# Minibinder mutants against a uroporphyrinogen decarboxylase domain

The target was a uroporphyrinogen decarboxylase (URO-D) domain-containing protein from a Paracoccaceae bacterium.

Target sequence: MLISKITEATVDYLSKQIEAGADVVKLFDSWAGSLPGFLVEKYSLKPMKEIAERLKGIFPDVQVIVFPRGVGPHYTKFSQISAFDCVALDSNLPLPWAKENVQKNIVVQGNLDPSFLVSGGRMMIEEIQNIKKMFSDGGHIFNLGHGITPNADIKNVETLIDTLHK

Starting binder: SRLADFRIKDLTVESVEPEPDPDDPNRGWVFITARYRGEPRRASFFHAAPDDEDVAVQALMQFAIDLAAFPDGVSRIAFVDLGALS

Backbone model:
């Protein structure tokens, strides 16, 4: 019942944003990784699938990105949902595994650990380049592997952006 | 403040406007209007504590990353954290 109410509220909120001109909607499930694995489909995948299907039923051209943080191997189930245009990867997924098992099916987004925006430097640049190279054979939109943290340094964000454009 | 001092190359922030949910003021929208490389860009983030200045700065940093990575045809992004709705 609570999940049904969240689904209805999310569709309502996002419909208003799409009517106002949103091209892309992104759904974060920050709690997905806290679920026992046998509940991921019921409590994370199914609600996000329903939201995406309902939005596309109203707005056929909207692009939907989903982020089921921390679900590990269950990412393959999300990669198979036709209503999703892109699956955002968390920073805990091994890159070769994500390439072989997720990017094979769908455009992926991610997955830089946001702690690099605190530390910065050469190690951040090298990891950005490693991620870009790993996913270069398929669909990839660079991003962080979870939400940015309050202690991220704006200068490191600028360095990230510069690195993407090289 | 961190918000007033926010600066990222090629990004001109025009407004950051919180709109708390009238039914629950501890959550709501943060609306961003900006120009990226001269082109108008917008984002909407549904999030807890929409009036918090740190939330605004985080949203701006995230938006800058999104703008740098997305194709040229994407002008407005809406984000919902499902946890903020619970």
């Amino acid at each position: 019942m609570l999940i049904s109410k969240i689904t209805e509220a999310t569709v309502d909120y996002l419909s208003k944003q799409i009517e106002a001109g949103a091209d892309v909607v992104k759904l974060f499930d920050s709690w997905a990784g806290s679920l026992p694995g046998f509940l991921v489909e019921k409590y994370s995948l199914k609600p996000m699938k329903e939201i995406a299907e309902r939005l596309k039923g109203i707005f056929p051209d909207v692009q939907v990105i989903v982020f089921p943080r921390g679900v590990g191997p269950h990412y393959t189930k999300f990669s198979q949902i036709s209503a999703f245009d892109c699956v955002a990867l968390d920073s805990n997924l091994p890159l070769p595994w994500a390439k072989e098992n997720v990017q094979k099916n769908i455009v992926v987004q991610g997955n830089l650990d946001p702690s690099f925006l605190v530390s910065g430097g050469r190690m951040m640049i090298e990891e950005i380049q490693n991620i870009k190279k790993m996913f270069s054979d398929g669909g990839h939109i660079f991003n962080l592997g979870h939400g940015i943290t309050p202690n991220a340094d704006i200068k490191n964000v600028e360095t990230l952006i510069d690195t993407l454009h090289k | 403040s961190r918000l007033a001092d926010f600066r990222i190359k090629d990004l001109t922030v025009e407004s950051v406007e919180p709109e708390p949910d009238p039914d629950d003021p501890n959550r709501g929208w943060v609306f961003i209007t900006a120009r990226y490389r001269g082109e108008p860009r917008r984002a909407s983030f549904f999030h807890a504590a929409p009036d918090d200045e740190d939330v605004a700065v985080q949203a701006l940093m995230q938006f800058a990353i999104d703008l740098a990575a997305f194709p040229d045809g994407v002008s407005r992004i809406a984000f919902v954290d499902l946890g903020a709705l619970s």

All structures and binding outcomes here were computed, and none was measured in an assay.

## 1. A69→G and R76→H

Binder A69, in helix 1, lay against target F142. Binder R76, in strand 4, hydrogen-bonded to target Q17 and A20 and paired backbones with D23 and V24.

These changes raised predicted affinity, and the mutant became the running best. H76 kept the pairing and hydrogen-bonded to the target's A22 backbone, while G69 made little contact. The compact histidine may suit this target loop, though neither change was tested alone.

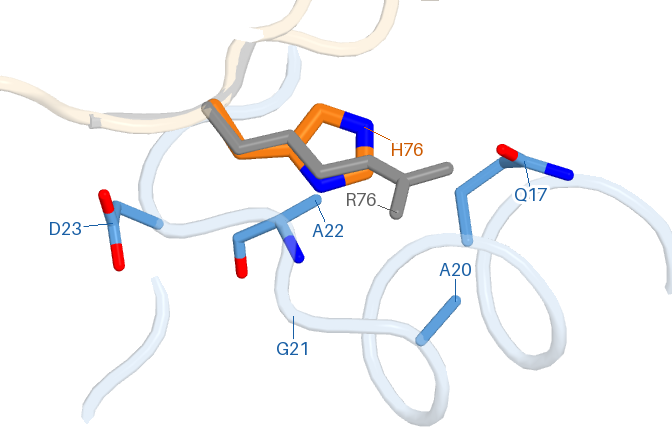
R76→H beside target Q17 and A20–D23, with the old side chain gray, the new orange and target residues blue. Dashes in these pictures mark polar contacts in a single prediction; the text follows the consensus of the predictions, so the two can differ.

## 2. A78→Q and D81→L

In binder strand 4, A78 touched target Q17, while D81 contacted F28 and hydrogen-bonded to S30.

Against the running best, the modelled hold was neither firmer nor looser, so the mutant was set aside. Q78 preserved the strand pairing, and L81 kept only F28, suggesting that the S30 bond was dispensable.

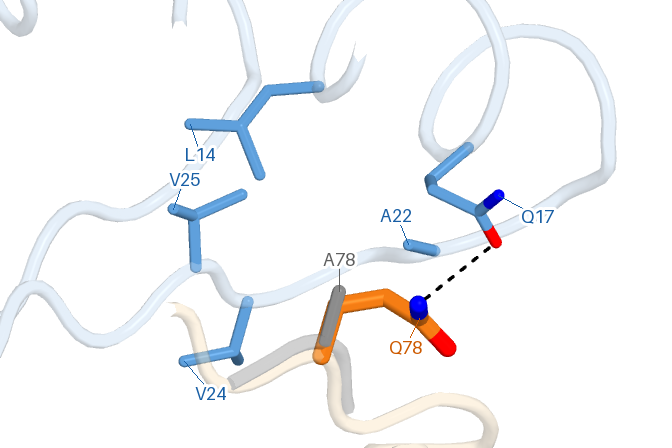
A78→Q near target L14, Q17 and V24.

## 3. R7→Y and I8→F

In the binder's N-terminal loop, R7 grazed target I154 and E158, and I8 packed against I154, V157 and E158.

The predicted grip loosened greatly, and both changes were dropped. Y7 remained peripheral and F8 additionally reached target I161, but binder K9 lost its backbone bond to E158. The aromatic rings may have displaced the loop.

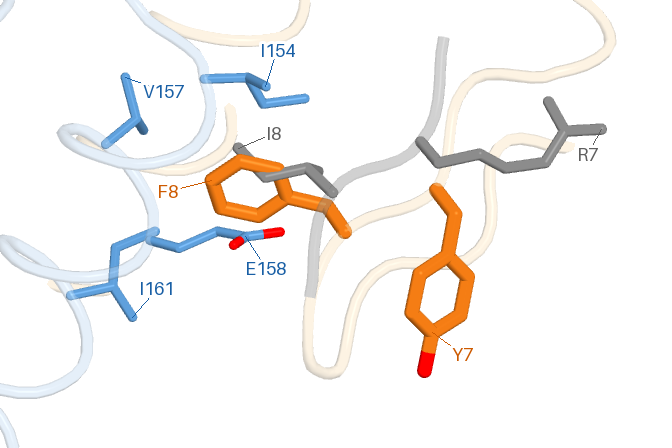
R7→Y and I8→F near target I154, V157, E158 and I161.

## 4. I65→M and V80→I

Binder I65, in helix 1, contacted target N143, L144, V157 and L160. Binder V80, in strand 4, lay against target L14.

Predicted affinity held steady, leaving the running best unchanged. M65 traded target N143 and V157 for L117 and I148, and I80 added T10 and Y13. Both sites apparently accepted these hydrophobic replacements.

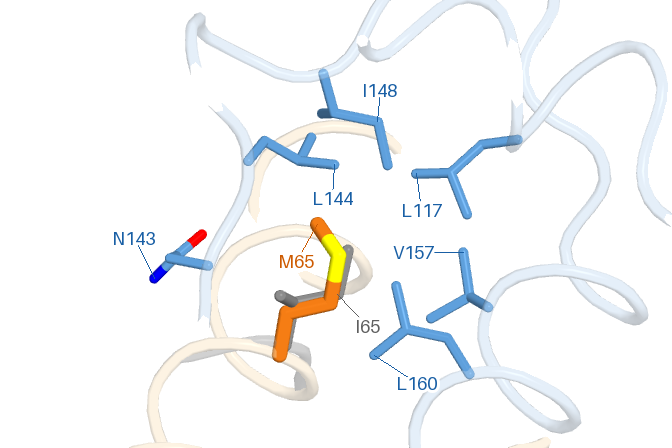
I65→M among target L117, L144, I148 and L160.

## 5. I77→A and A78→V

In binder strand 4, I77 only brushed target V24, and A78 touched Q17.

The mutant's computed hold matched that of the running best, which was retained. A77 stayed marginal, and V78 added target L14. The preserved backbone pairing probably mattered more than this extra packing.

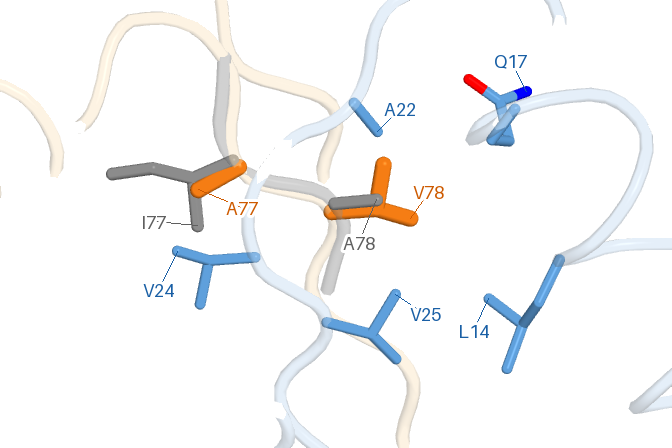
I77→A and A78→V near target L14, Q17 and V24.

## 6. S44→H and H76→R

Binder S44, in strand 3, hydrogen-bonded to target Q17, while binder H76 engaged target G21–V24.

The modelled grip loosened, and the mutant was discarded. H44 hydrogen-bonded to target Y13 and Q17, but R76 had no stable contact. Losing that end of the strand pairing may have outweighed the added bond.

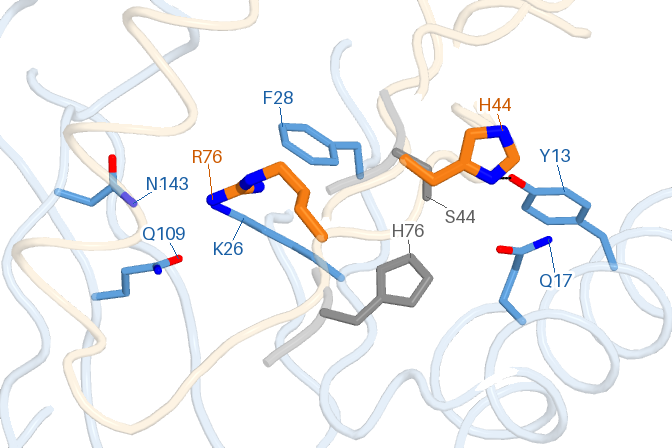
S44→H and H76→R with target Y13, Q17, K26 and F28, the old binder overlaid on the new pose.

## 7. S44→A and I65→V

Binder S44 again began bonded to target Q17, and binder I65 began against N143, L144, V157 and L160.

Predicted affinity rose, making this mutant the running best. A44 packed against target Q17, V65 kept only N143 and L144, and binder H76 gained a bond to the G21 backbone. Smaller side chains may have let the binder seat better, although their contributions could not be separated.

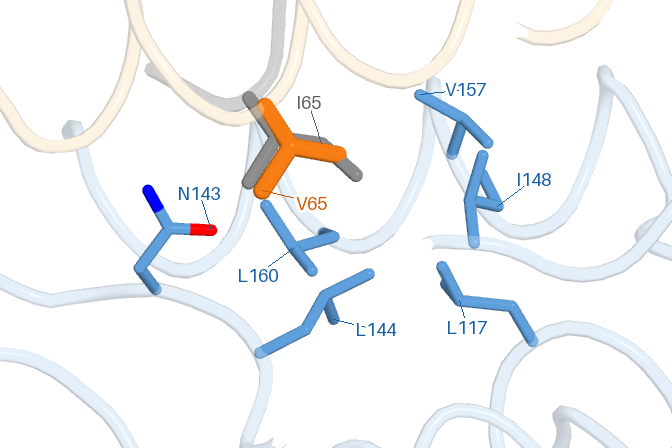
I65→V near target N143, L144, V157 and L160.

## 8. K9→R and S75→N

Binder loop residue K9 contacted target E158 and formed a salt bridge with D162. Binder S75 hydrogen-bonded to target D23 through both backbone and side chain.

The predicted hold was about as firm as before, and neither change was kept. R9 preserved the salt bridge and N75 the backbone bond, which apparently sufficed.

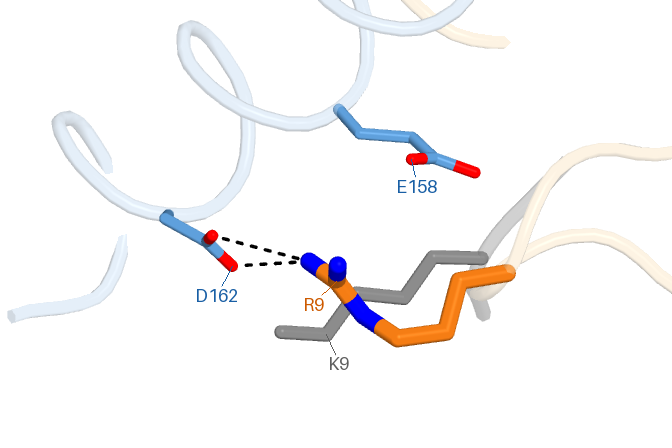
K9→R beside target E158 and D162.

## 9. A44→R and A68→E

Binder A44 rested against target Q17, and binder A68, in helix 1, against I161.

The changes loosened the computed grip and were rejected. R44 hydrogen-bonded to target Q17 and E68 to H165, but binder I8 lost I154 and K9 lost its salt bridge. Long, charged side chains may have crowded sites suited to alanine.

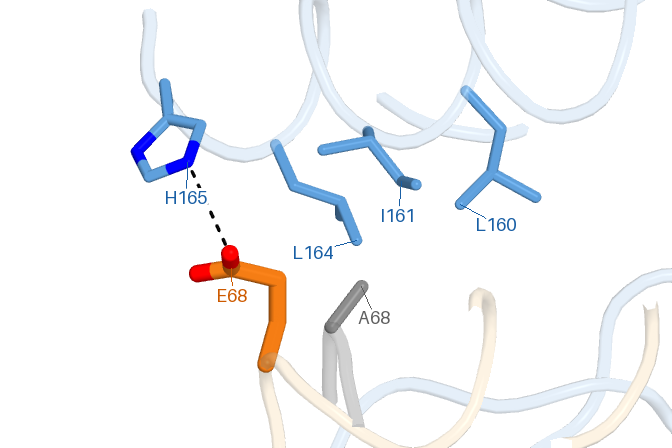
A68→E near target I161, L164 and H165.

## 10. H76→R and D81→S

Binder H76 hydrogen-bonded to the backbone of target G21 and A22. Binder D81 now only skimmed target F28 and S30.

Predicted affinity fell, so the running best stood. S81 stayed peripheral. R76 kept the strand pairing but bonded to target A20, while binder R42 lost its own bond there. Together with mutants 1 and 6, this suggested a preference for histidine, though position 76 never changed alone.

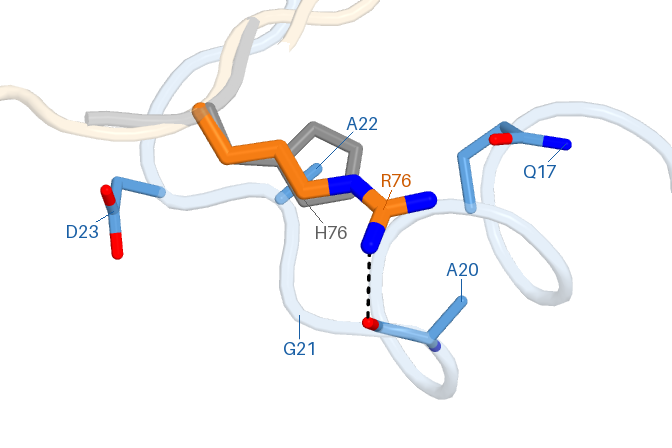
H76→R beside target Q17 and A20–D23.

## 11. A78→E and F79→G

In binder strand 4, A78 touched target Q17, and F79 packed against K26 and F28.

The modelled hold was looser than the running best's, and the mutant was dropped. E78 hydrogen-bonded to target Y13, but G79 made almost no contact. Since position 78 had tolerated other residues, lost packing and glycine's flexibility were the likelier causes, though the new charge could have contributed.

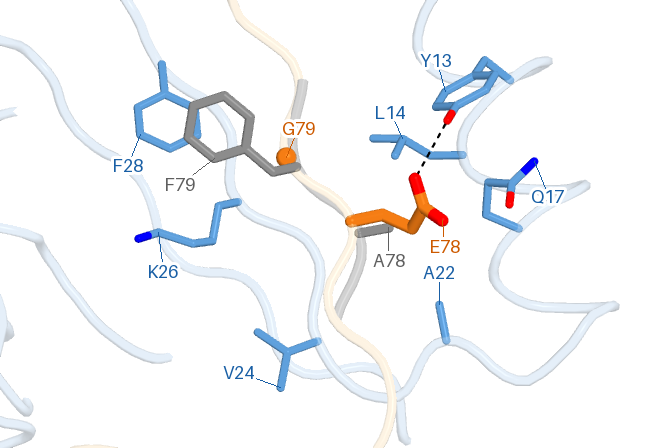
A78→E and F79→G near target Y13, Q17, K26 and F28.

## 12. R42→Q and V80→A

Binder R42, in strand 3, hydrogen-bonded to the target's A20 backbone. Binder V80 packed against target T10 and L14.

The predicted grip weakened, and neither change was carried forward. Q42 made no lasting contact, and A80 lost target T10. Either shortened side chain may have weakened attachment along this target helix.

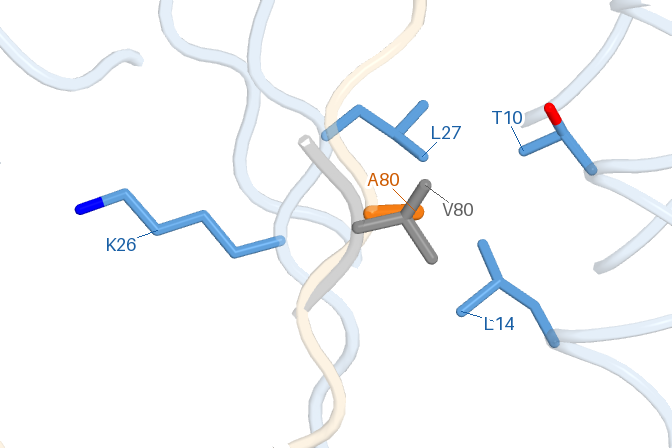
V80→A near target T10, L14, K26 and L27.

## 13. D21→A and F79→V

Binder loop residue D21 hydrogen-bonded to target Y13, and binder F79 lay against K26 and F28.

Computed affinity stayed level, and the running best remained. A21 lost its target contact, whereas V79 kept both partners. The Y13 bond seemed dispensable, and a strand-favoring hydrophobic residue apparently sufficed at 79.

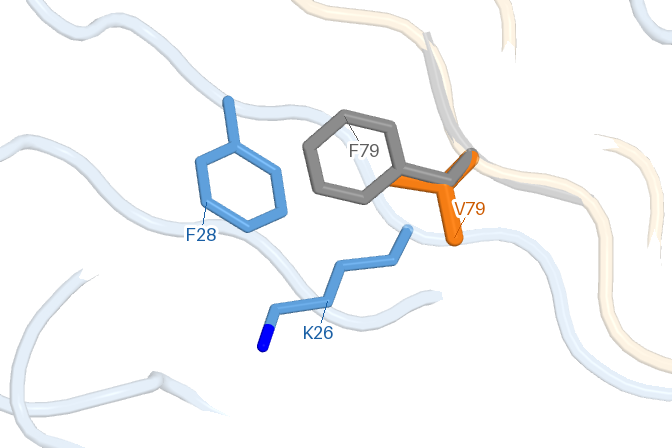
F79→V beside target K26 and F28.

## 14. F79→P and L85→V

Binder F79 contacted target K26 and F28, while L85, in the binder's tail, packed against target I6, T10 and Y13.

Compared with the running best, the predicted hold was looser, so the mutant was discarded. P79 kept only target F28, and V85 touched A9 and Y13. Proline may have distorted the strand, or valine may have been too short to cover I6 and T10.

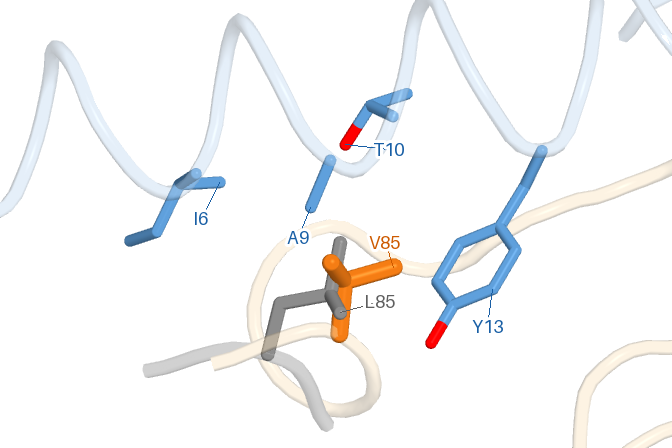
L85→V near target I6, A9, T10 and Y13.

## 15. Q58→E and D66→A

In binder helix 1, Q58 hydrogen-bonded to the target's I148 backbone and touched T149 and P150. Binder D66 hydrogen-bonded to target N143.

The modelled grip stayed much as it was, and the changes were not adopted. E58 packed against target I148 and P150, while both A66 and binder Q62 lacked bonds to N143. These polar contacts apparently contributed little.

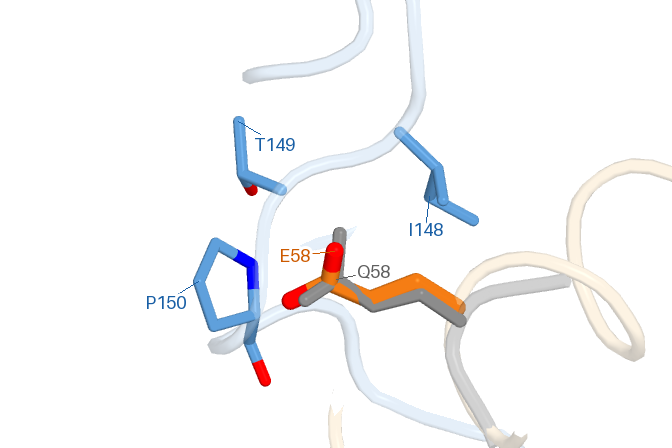
Q58→E beside target I148, T149 and P150.

## 16. Q62→R and D66→N

Binder Q62, in helix 1, hydrogen-bonded to target N143 and I148, and binder D66 to N143.

Predicted affinity was essentially unchanged, as was the running best. R62 only grazed target I148, while N66 kept its bond, again suggesting a tolerant polar patch.

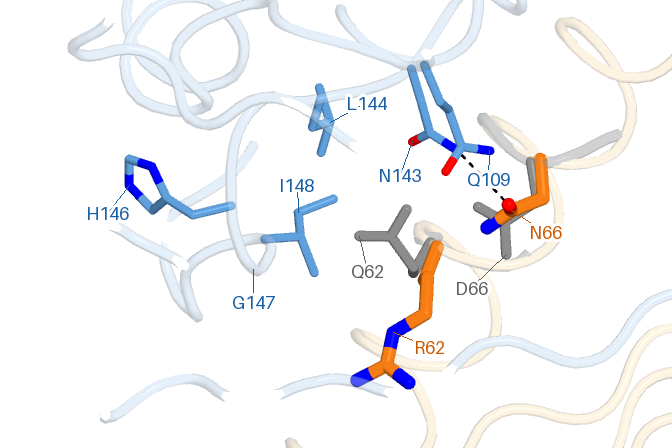
Q62→R and D66→N near target N143, L144 and I148.

## 17. A64→F and G83→F

Binder A64, in helix 1, made slight contact with target V157 and I161, as did G83, in the tail, with F28 and W31.

The predicted hold was far looser than the running best's, and the mutant was rejected. F64 packed against target I161 and F83 against W31, so the contacts did not explain the decline. The bulky rings may have strained the binder itself.

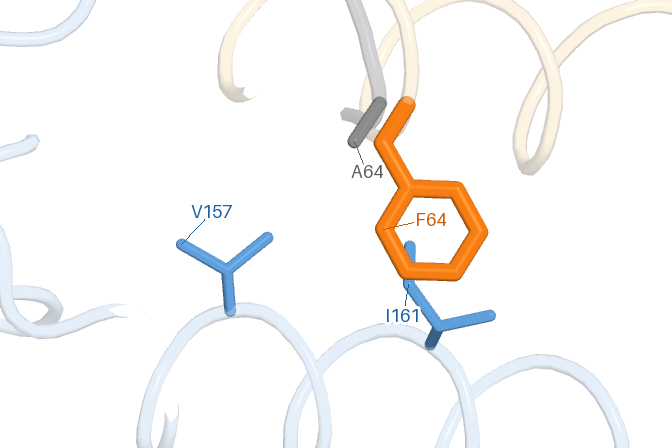
A64→F near target V157 and I161.

## What the predictions favor

The best design was mutant 7, carrying S44→A, I65→V, A69→G and R76→H. Its interface was modelled with confidence, and its predicted binding far exceeded that of the start.

Final binder: SRLADFRIKDLTVESVEPEPDPDDPNRGWVFITARYRGEPRRAAFFHAAPDDEDVAVQALMQFAVDLAGFPDGVSHIAFVDLGALS

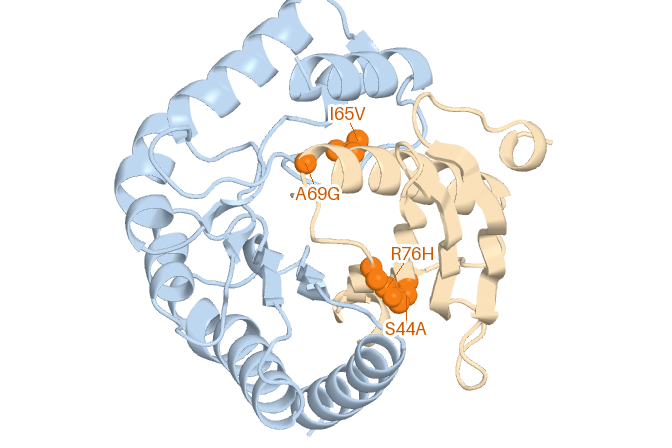
The final complex, with the target pale blue, the binder pale orange and side chains differing from the start as orange spheres.

The predictions favored a binder strand, from residue 76 to 82, paired along target D23–F28. Histidine suited binder position 76, phenylalanine or valine 79, and valine or isoleucine 80, while leucine at 85 covered the neighboring target helix. Binder M61, V65 and A68 packed across the target's N143–I161 region, flanked by I8 and a positive residue at 9 facing target D162. Small residues were favored at binder 44, 64, 68, 69 and 83, whereas the polar contacts from 21, 58, 62 and 66 appeared replaceable.

Because changes came in pairs, the cautions are tentative. The predictions disfavored aromatic pairs at binder 7 and 8 or at 64 and 83, long charged residues at 44 and 68, arginine at 76, glycine or proline at 79, and shortening of 42, 80 or 85.